A minibinder against Halorubrum dUTPase

The surface that the binder covered on deoxyuridine 5'-triphosphate nucleotidohydrolase (dUTPase) from Halorubrum consisted of strands bearing mostly hydrophobic side chains, together with loops and a short helical stretch that mixed polar, charged and nonpolar ones.

Target sequence: MFDSGARVAAALEGGDADLDDEQRQPNGVDLTVGAVFEQTEPGAVRRDGKRVGEREEIEPEDGAYRLDAGTYVVRYGEPVRIPDERIGFVLPRSTLLRNSCTLDTAVWDAGYEGVGEGRLDVGHPIEIEPGARIAQLVLARADHDGTYDGTYQGERL

The binder was a 68-residue miniprotein with three helices.

Starting sequence: NNYRELSPEQMAAMREMLRIYGRLQLDDGDMQDVLEEFLELFLEYLQDGISASEFIRAVEEVAAARAQ

Predicted starting complex, target first:
């Protein structure tokens, strides 16, 4: 069973999100683009060490991110807060999928609080404005007895 | 606390679900309804109520019923 969008919005606003009316949907809350990053240096995976390549924030040009095919990281514009007895999913909006893009989805357990990021795969060039709605947060009711325990708080993808 | 990584198998199943979802050409209301059905199936899969193969088959059946 899923919460109404009004209940999802109330949960986020209790955690300091400031939502526009258009973000409030019948079954969830749309999340916006807050920032876009691309990796600018190679990483390394070695038998005795690793290095994550550096990333840089992309600046919009004429009010939009104009993204060629490639992989990016999106930081959402809203802090999220997952209430007790809930699991959160952040899923790409259908418009993003229909434009040959996708976002990696995570499962967010009760008590998660923070600004999320997602890996954006761009399959064909796209224009995205800062503040555009690209994903939707939905909250499902969950019995914790039936779910995995093994969560890394604060770990970045 | 509470950020859970999906296993590689679970992530692959989620990506296949999203691939199927993205090919649907329905109005926004119907797309939202389908997404909710898909996510209920995915929760059942995460709770070991169905296998990955059963999950994808069920997703394909929902999509086929809606693609008219």
């Amino acid at each position: 069973m899923f919460d109404s969008g009004a209940r999802v919005a109330a949960a986020l606003e209790g955690g300091d999100a400031d939502l526009d009316d258009e973000q409030r949907q019948p079954n969830g809350v749309d999340l916006t683009v807050g920032a876009v990053f691309e990796q600018t240096e190679p990483g390394a995976v070695r038998r005795d060490g690793k290095r994550v390549g550096e990333r840089e924030e992309i600046e919009p040009e004429d009010g939009a991110y104009r993204l060629d095919a490639g992989t990016y990281v999106v930081r959402y514009g809203e802090p999220v807060r997952i209430p007790d007895e809930r699991i959160g999913f952040v899923l790409p909006r259908s418009t993003l999928l229909r434009n040959s893009c996708t976002l990696d989805t995570a499962v967010w357990d009760a008590g998660y609080e923070g600004v999320g990021e997602g890996r954006l795969d761009v399959g064909h060039p796209i224009e995205i404005e800062p503040g555009a709605r690209i994903a939707q947060l939905v909250l499902a009711r969950a019995d914790h007895d039936g779910t995995y325990d093994g969560t890394y708080q604060g770990e970045r993808l | 606390n509470n950020y859970r990584e999906l296993s590689p198998e679970q992530m692959a199943a989620m990506r296949e679900m999203l691939r199927i979802y993205g090919r649907l050409q329905l109005d926004d209301g119907d797309m939202q309804d389908v997404l909710e059905e898909f996510l209920e199936l995915f929760l059942e899969y995460l709770q070991d109520g169905i296998s990955a193969s059963e999950f994808i088959r069920a997703v394909e059946e929902v999509a086929a019923a809606r693609a008219q």

All structures were predictions, and effects on binding were computed from them rather than measured. Each mutant was made from, and compared with, the best design so far, called the incumbent. Edits always refer to the binder, and target residues are marked as such.

Mutant 1. Leu18Pro + Leu39Gln + Glu40Met was predicted to be harmful. Neither it nor the starting design could be placed reliably on the target, so contacts could not explain the result. Proline may have disturbed helix 1, while glutamine at 39 removed a hydrophobic side chain from helix 2. The starting design remained the incumbent.

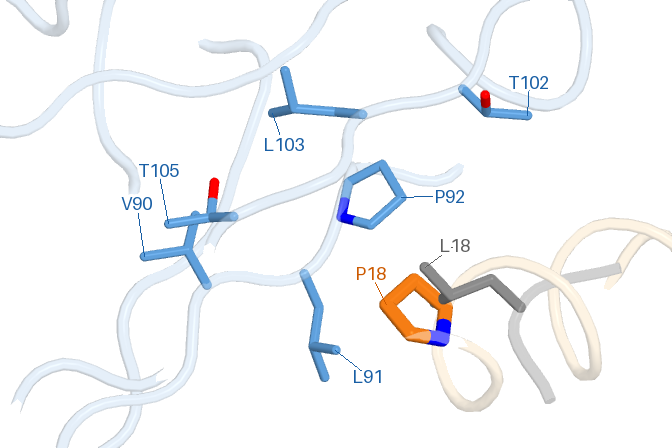
Leu18Pro near target Leu91, Pro92 and Thr105, with the old side chain in gray, the new one in orange and target residues in blue. Here and below, any dashes link polar atoms that lie close in one sampled model; only those that persist from model to model count as bonds in the text.

Mutant 2. Met14Ile + Leu35Met + Phe42Met had a positive predicted effect and became the incumbent. The binder now took up a well-defined position. On helix 2, Met42 packed against target Phe89 and Met35 grazed target Leu91, while Ile14 on helix 1 just reached target Thr105. Flexible methionines may have fitted the hydrophobic strands better, though no edit could be credited individually.

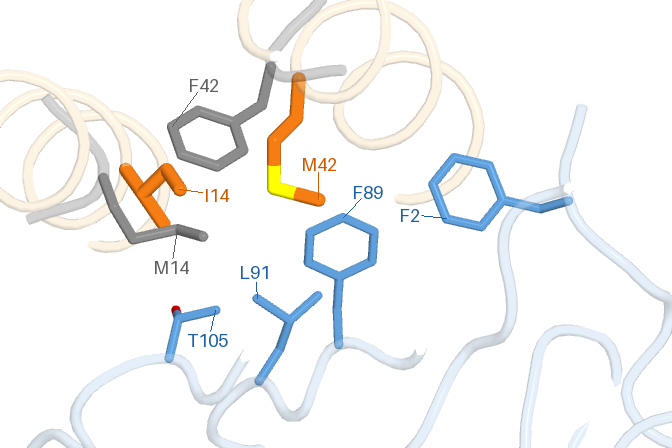
Met14Ile and Phe42Met with target Phe2, Phe89, Leu91 and Thr105.

Mutant 3. Leu43Pro was predicted to be very harmful and was dropped. Leu43, on helix 2, had rested against target Phe2 and Ala140, and with proline there the complex became uncertain. Proline lacks the amide hydrogen that a helix needs, so it probably distorted the backbone as well as removing leucine's packing.

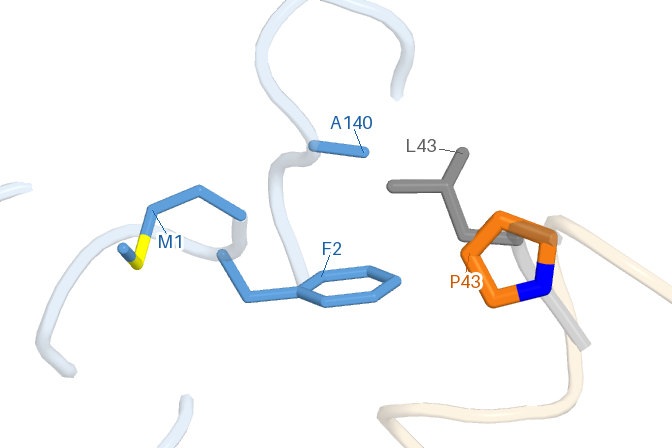
Leu43Pro, overlaid on the incumbent's pose, with target Met1, Phe2 and Ala140.

Mutant 4. For Arg15Asp + Leu26Phe + Met31Arg + Met42Arg, the predicted effect was strongly negative, and the incumbent stayed. Arg15 had formed a salt bridge with target Asp104, Leu26 and Met31 had brushed target Arg98, and Met42 had lain against target Phe89. The mutant had no dependable placement. Like charges facing each other at 15 and 31, or a charge at 42 on a nonpolar patch, could each have been responsible.

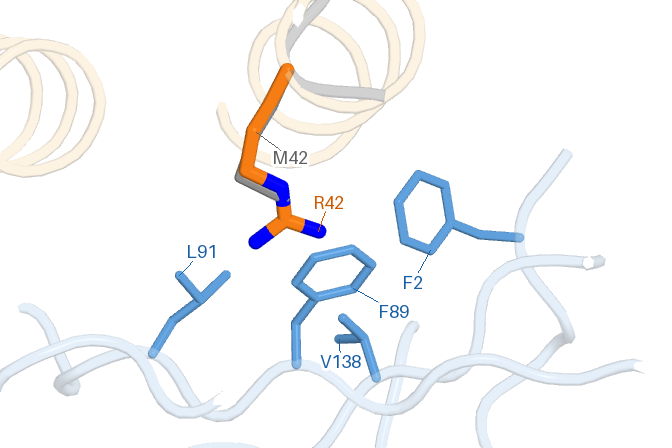
Met42Arg, overlaid on the incumbent's pose, with target Phe2, Phe89, Leu91 and Val138.

Mutant 5. Asn1Tyr + Tyr3Trp + Leu18Lys + Leu43Phe was predicted to be very harmful and was discarded. In the binder's N-terminal loop, Asn1 had bonded through its backbone to target Gln153, and Tyr3 had leaned on target Ala106, Trp108 and Tyr152. Leu18 had met target Pro92 and Leu97, and Leu43 target Phe2 and Ala140. No clear binding mode remained, perhaps because of the charge at 18 or crowding by the new rings.

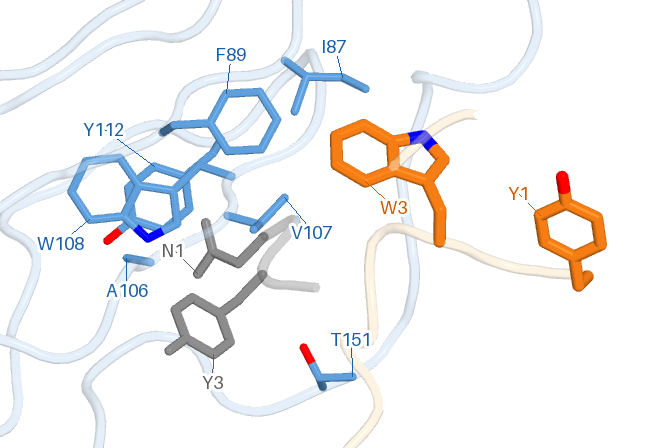
Tyr3Trp and Asn1Tyr, overlaid on the incumbent's pose, near target Ala106, Trp108 and Tyr112.

Mutant 6. Asn1His + Glu40Gln was predicted to be harmless but no improvement, and was not kept. His1 lost the hold on target Gln153, Gln40 packed against target Phe2 as glutamate had, and binder Met11 gained contact with target Asp104. Neither the first residue's hydrogen bond nor the charge at 40 appeared essential.

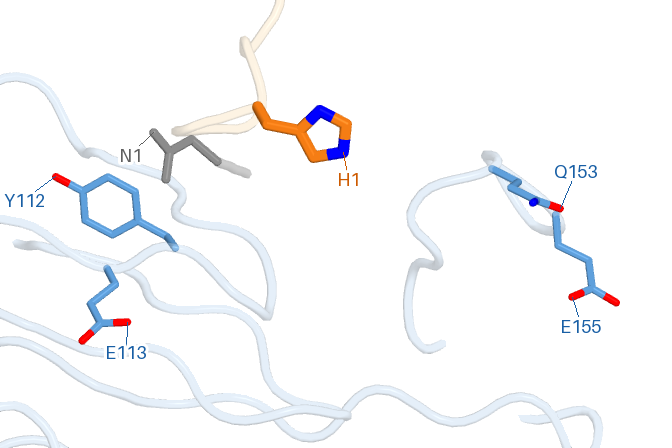
Asn1His with target Tyr112, Glu113, Gln153 and Glu155.

Mutant 7. The predicted effect of Arg66Ala was neutral, leaving the incumbent in place. This helix 3 position made no lasting contact with the target as either residue, which probably explained why a long, charged side chain could be spared.

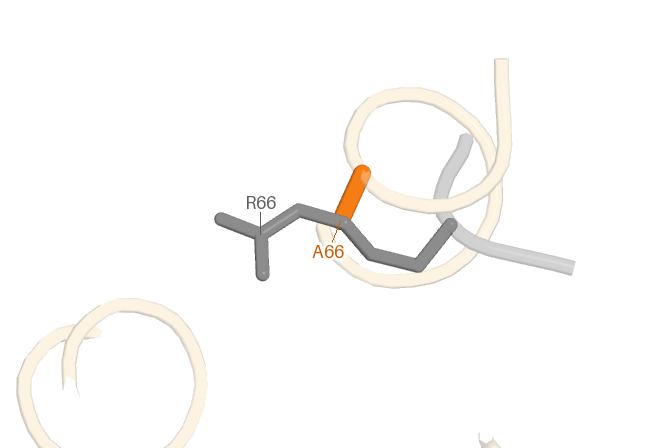
Arg66Ala, with no target residue near enough to be drawn.

Mutant 8. Asn2Lys + Leu18Gln + Tyr21Arg + Glu36Leu was predicted to be helpful, and all four edits were carried forward. On helix 1, Gln18 stayed against target Pro92 and exchanged contact with target Leu97 for a hydrogen bond to target Thr105. Where Tyr21 had touched target Ser94, Arg21 bonded to the backbone of target Pro92 and lay along target Leu97. Binder Ile14 also settled onto target Thr105, and the backbone of binder Leu26 bonded to target Arg98. These gains may have outweighed the losses. Lys2 only skimmed target Tyr112, giving up asparagine's hydrogen bonds with target Asp109 and Ala110. Leu36 still touched target Asn27 but no longer bonded to it, and binder Gln32 left target Pro26.

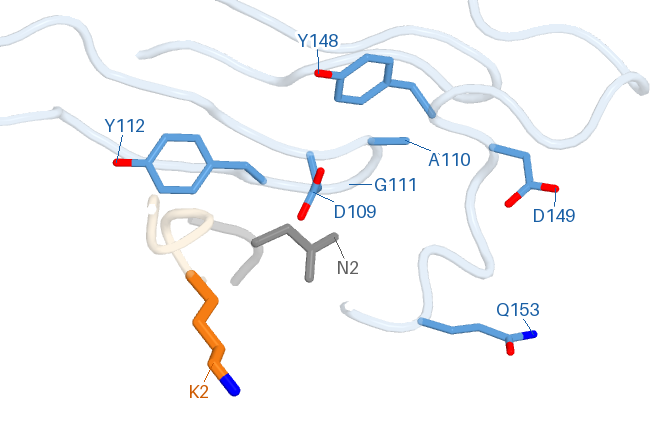
Asn2Lys with target Asp109, Ala110, Gly111 and Tyr112.

Mutant 9. Gln10Phe + Gln18His + Met42Gln + Asp48Val had a strongly negative predicted effect and was rejected. Its position on the target was unresolved. Gln10 and Asp48 had made no stable contacts, so suspicion fell mainly on the other two edits. Histidine may have been unable to reproduce the bond from Gln18 to target Thr105, and polar glutamine may have suited target Phe89 less well than Met42 did.

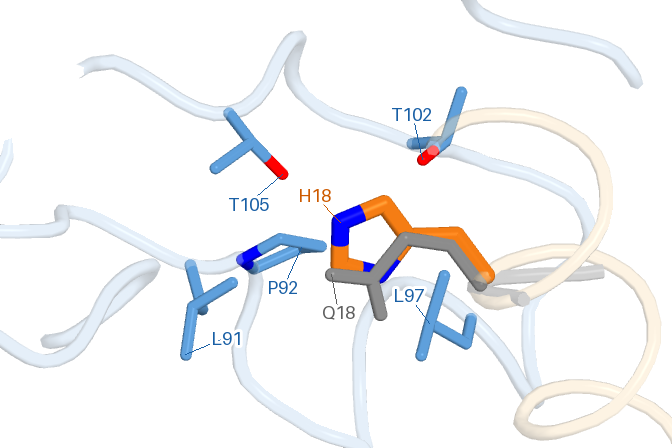
Gln18His, overlaid on the incumbent's pose, with target Pro92, Leu97 and Thr105.

Mutant 10. Leu26Gln + Gln32Tyr + Leu36Tyr + Leu43Tyr was predicted to be harmful, so the incumbent stood. Gln26 bonded to target Ser94 in place of the backbone bond to target Arg98. Tyr32 engaged target Pro26 and Asn27 more firmly than glutamine had, but Tyr36 only grazed target Asn27. Tyr43 reached the backbone of target Arg141 while losing target Tyr148. Binder Met42 gained target Leu91, whereas binder Arg21 and Met31 came away from target Leu97 and Arg98, respectively. The bulky rings may have shifted helix 2, costing more than the new hydrogen bonds returned.

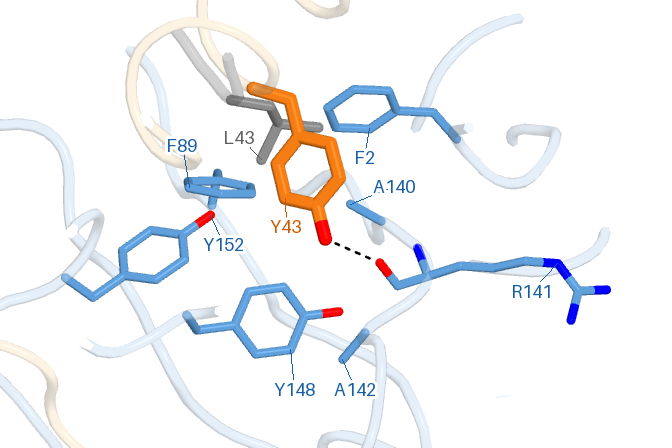
Leu43Tyr with target Phe2, Phe89, Ala140, Arg141 and Tyr148.

Mutant 11. Gln47Glu made essentially no predicted difference and was not adopted. At the end of helix 2, Glu47 touched target Tyr148 more lightly than glutamine had, while binder Tyr3 picked up target Tyr112. This position seemed to tolerate a negative charge on a side chain of similar size.

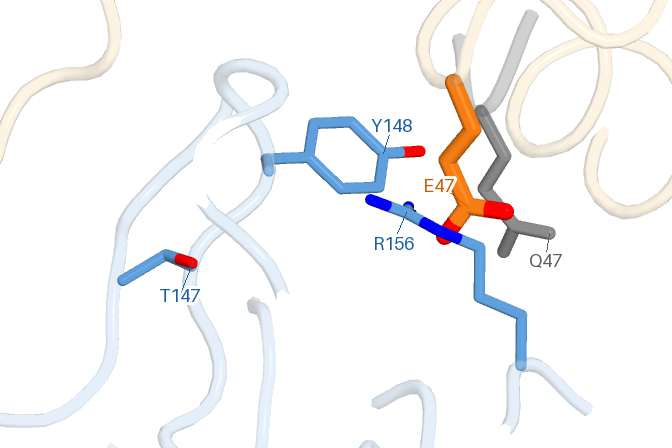
Gln47Glu with target Thr147, Tyr148 and Arg156.

Mutant 12. Leu43Ile was predicted to be very helpful and gave the new incumbent. Ile43 retained leucine's contacts with target Phe2, Phe89 and Tyr148 but let go of target Ala140. New packing appeared elsewhere: binder Gln18 on target Leu97, binder Leu36 on target Val138, and binder Met42 on target Thr105. Isoleucine is the same size as leucine but branches nearer the backbone, a shape that may have let both interface helices sit more snugly.

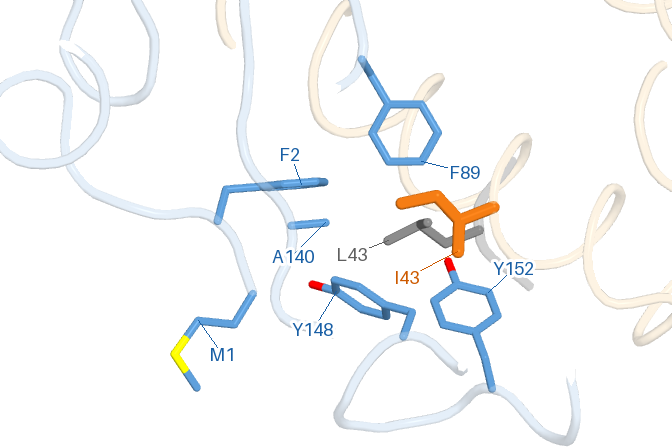
Leu43Ile with target Phe2, Phe89, Ala140 and Tyr148.

Mutant 13. Glu44Asp was predicted to be harmless, with no gain to carry forward. Although next to Ile43 on helix 2, neither acid held a steady contact with the target, so shortening the side chain presumably mattered little.

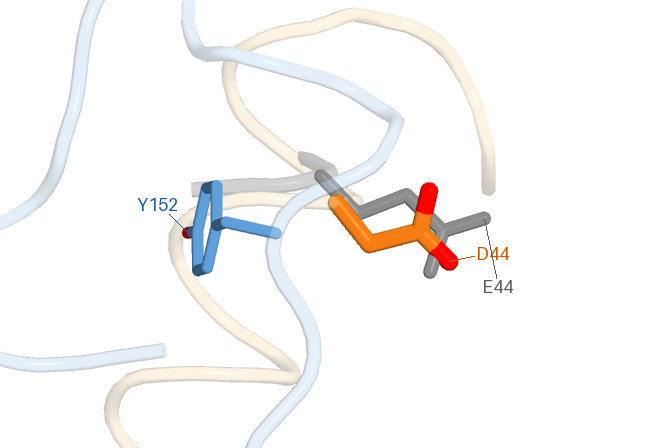
Glu44Asp with target Tyr152.

Mutant 14. The predicted effect of Leu6His + Arg21Tyr + Met35Lys was strongly negative, and none of the edits was kept. His6 stayed on target Val107, as leucine had. Tyr21 packed against target Ser94 and Leu97 but lacked arginine's bond to the backbone of target Pro92. Lys35 bonded to target Gln136, yet put a charge beside target Leu91, where methionine had been. Binder Met31 also lost target Arg98. These changes plausibly outweighed a new salt bridge from binder Arg15 to target Asp121 and a bond from binder Gln18 to the backbone of target Leu103.

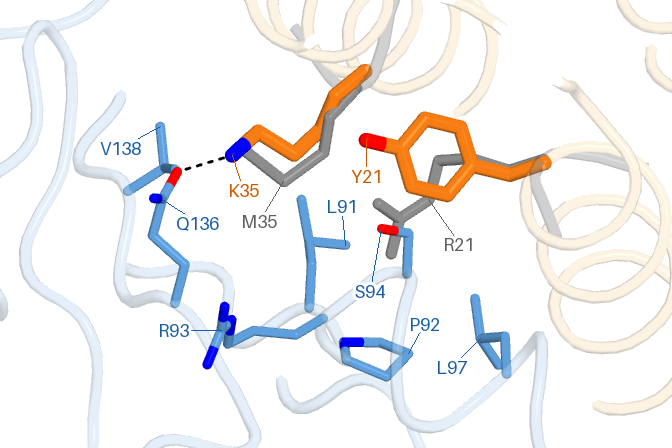
Arg21Tyr and Met35Lys with target Leu91, Pro92, Ser94, Leu97 and Gln136.

Mutant 15. Gln18Arg + Gln47Arg + Asp48Phe was predicted to be very harmful and was set aside. Gln18 had fitted among target Pro92, Leu97 and Thr105, Gln47 had lain against target Tyr148 and Tyr152, and Asp48 had lacked a steady partner. The mutant yielded no trustworthy complex. Arginine may have been too long or too charged for position 18, but the other edits could have contributed.

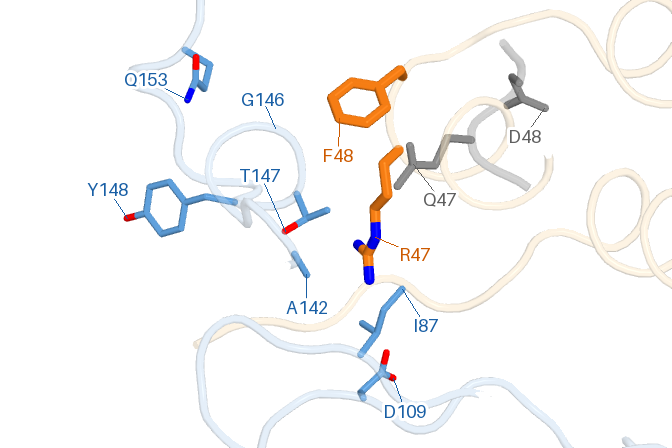
Gln47Arg and Asp48Phe, overlaid on the incumbent's pose, near target Ile87, Asp109 and Tyr148.

Mutant 16. With Leu26Phe + Leu41Asn + Gln47Asn, the predicted effect was strongly negative, and the incumbent was retained. Phe26 made a backbone bond to target Arg98, which leucine had only brushed, but binder Leu24 and Met31 lost their hold on that arginine. The shorter Asn47 kept target Tyr148 without reaching target Tyr152, and binder Tyr3 left target Ala106. Position 41 had no stable target contact in either form, so any cost there may have come from weakening the binder's own fold.

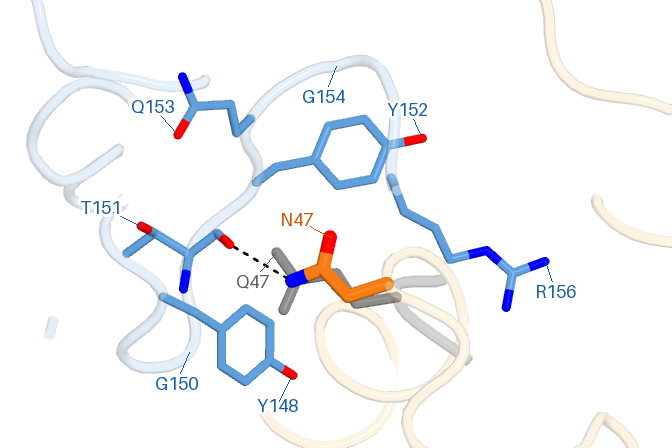
Gln47Asn with target Tyr148, Tyr152 and Gln153.

Mutant 17. Tyr3Val + Glu40Ala was predicted to be helpful, and both edits were kept. Val3 preserved tyrosine's packing against target Trp108 and Tyr112, though not target Ala106, and Ala40 still met target Phe2. Alanine favors helices and removed a charge beside an aromatic ring, but removing that charge in mutant 6 had brought no evident gain. The contacts alone did not explain the improvement.

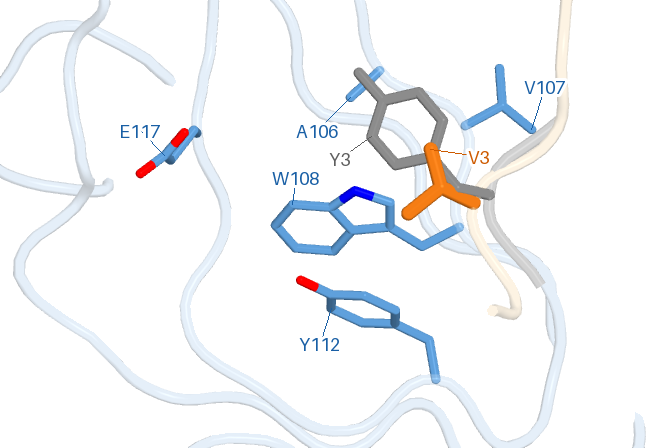
Tyr3Val with target Ala106, Trp108 and Tyr112.

Mutant 17 was the best design overall, with a confidently modelled interface and far better predicted binding than the start. It carried Asn2Lys + Tyr3Val + Met14Ile + Leu18Gln + Tyr21Arg + Leu35Met + Glu36Leu + Glu40Ala + Phe42Met + Leu43Ile.

Final sequence: NKVRELSPEQMAAIREMQRIRGRLQLDDGDMQDVMLEFLALMIEYLQDGISASEFIRAVEEVAAARAQ

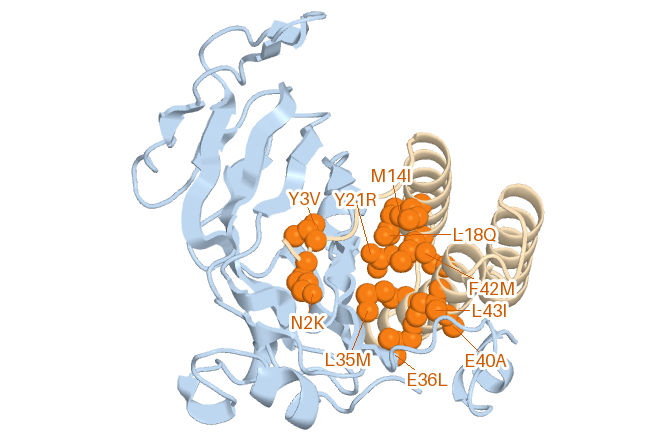
The whole final complex, with the target in pale blue, the binder in pale orange and side chains that differ from the start as orange spheres.

The predictions favored a hydrophobic face on binder helix 2, made of Met35, Leu36, Leu39, Ala40, Met42 and Ile43, covering target Phe2, Phe89, Leu91, Val138 and Tyr148. Isoleucine at 43 was the only improvement isolated by a single edit, so the other preferences were inferred from grouped edits and final contacts.

On helix 1, they favored side chains that combined packing with hydrogen bonding: Gln18 bonded to target Thr105 and Arg21 to the backbone of target Pro92, and both lay against target Leu97. Binder Met11 and Ile14 added nonpolar packing, and the positive charge of Arg15 paired with target Asp104 and Asp121. The binder's loops relied heavily on their backbone, with Lys2 and Arg4 bonding to target Asp109 and Val107, respectively, and Leu24 and Leu26 to target Arg98. A compact valine at 3 sufficed against target Trp108 and Tyr112.

The predictions disfavored proline at binder position 43. With less certainty about individual edits, they also argued against aromatic rings at 43, polar or charged residues at 35, 39 and 42, an acid at 15, tyrosine at 21, and proline, lysine, histidine or arginine at 18.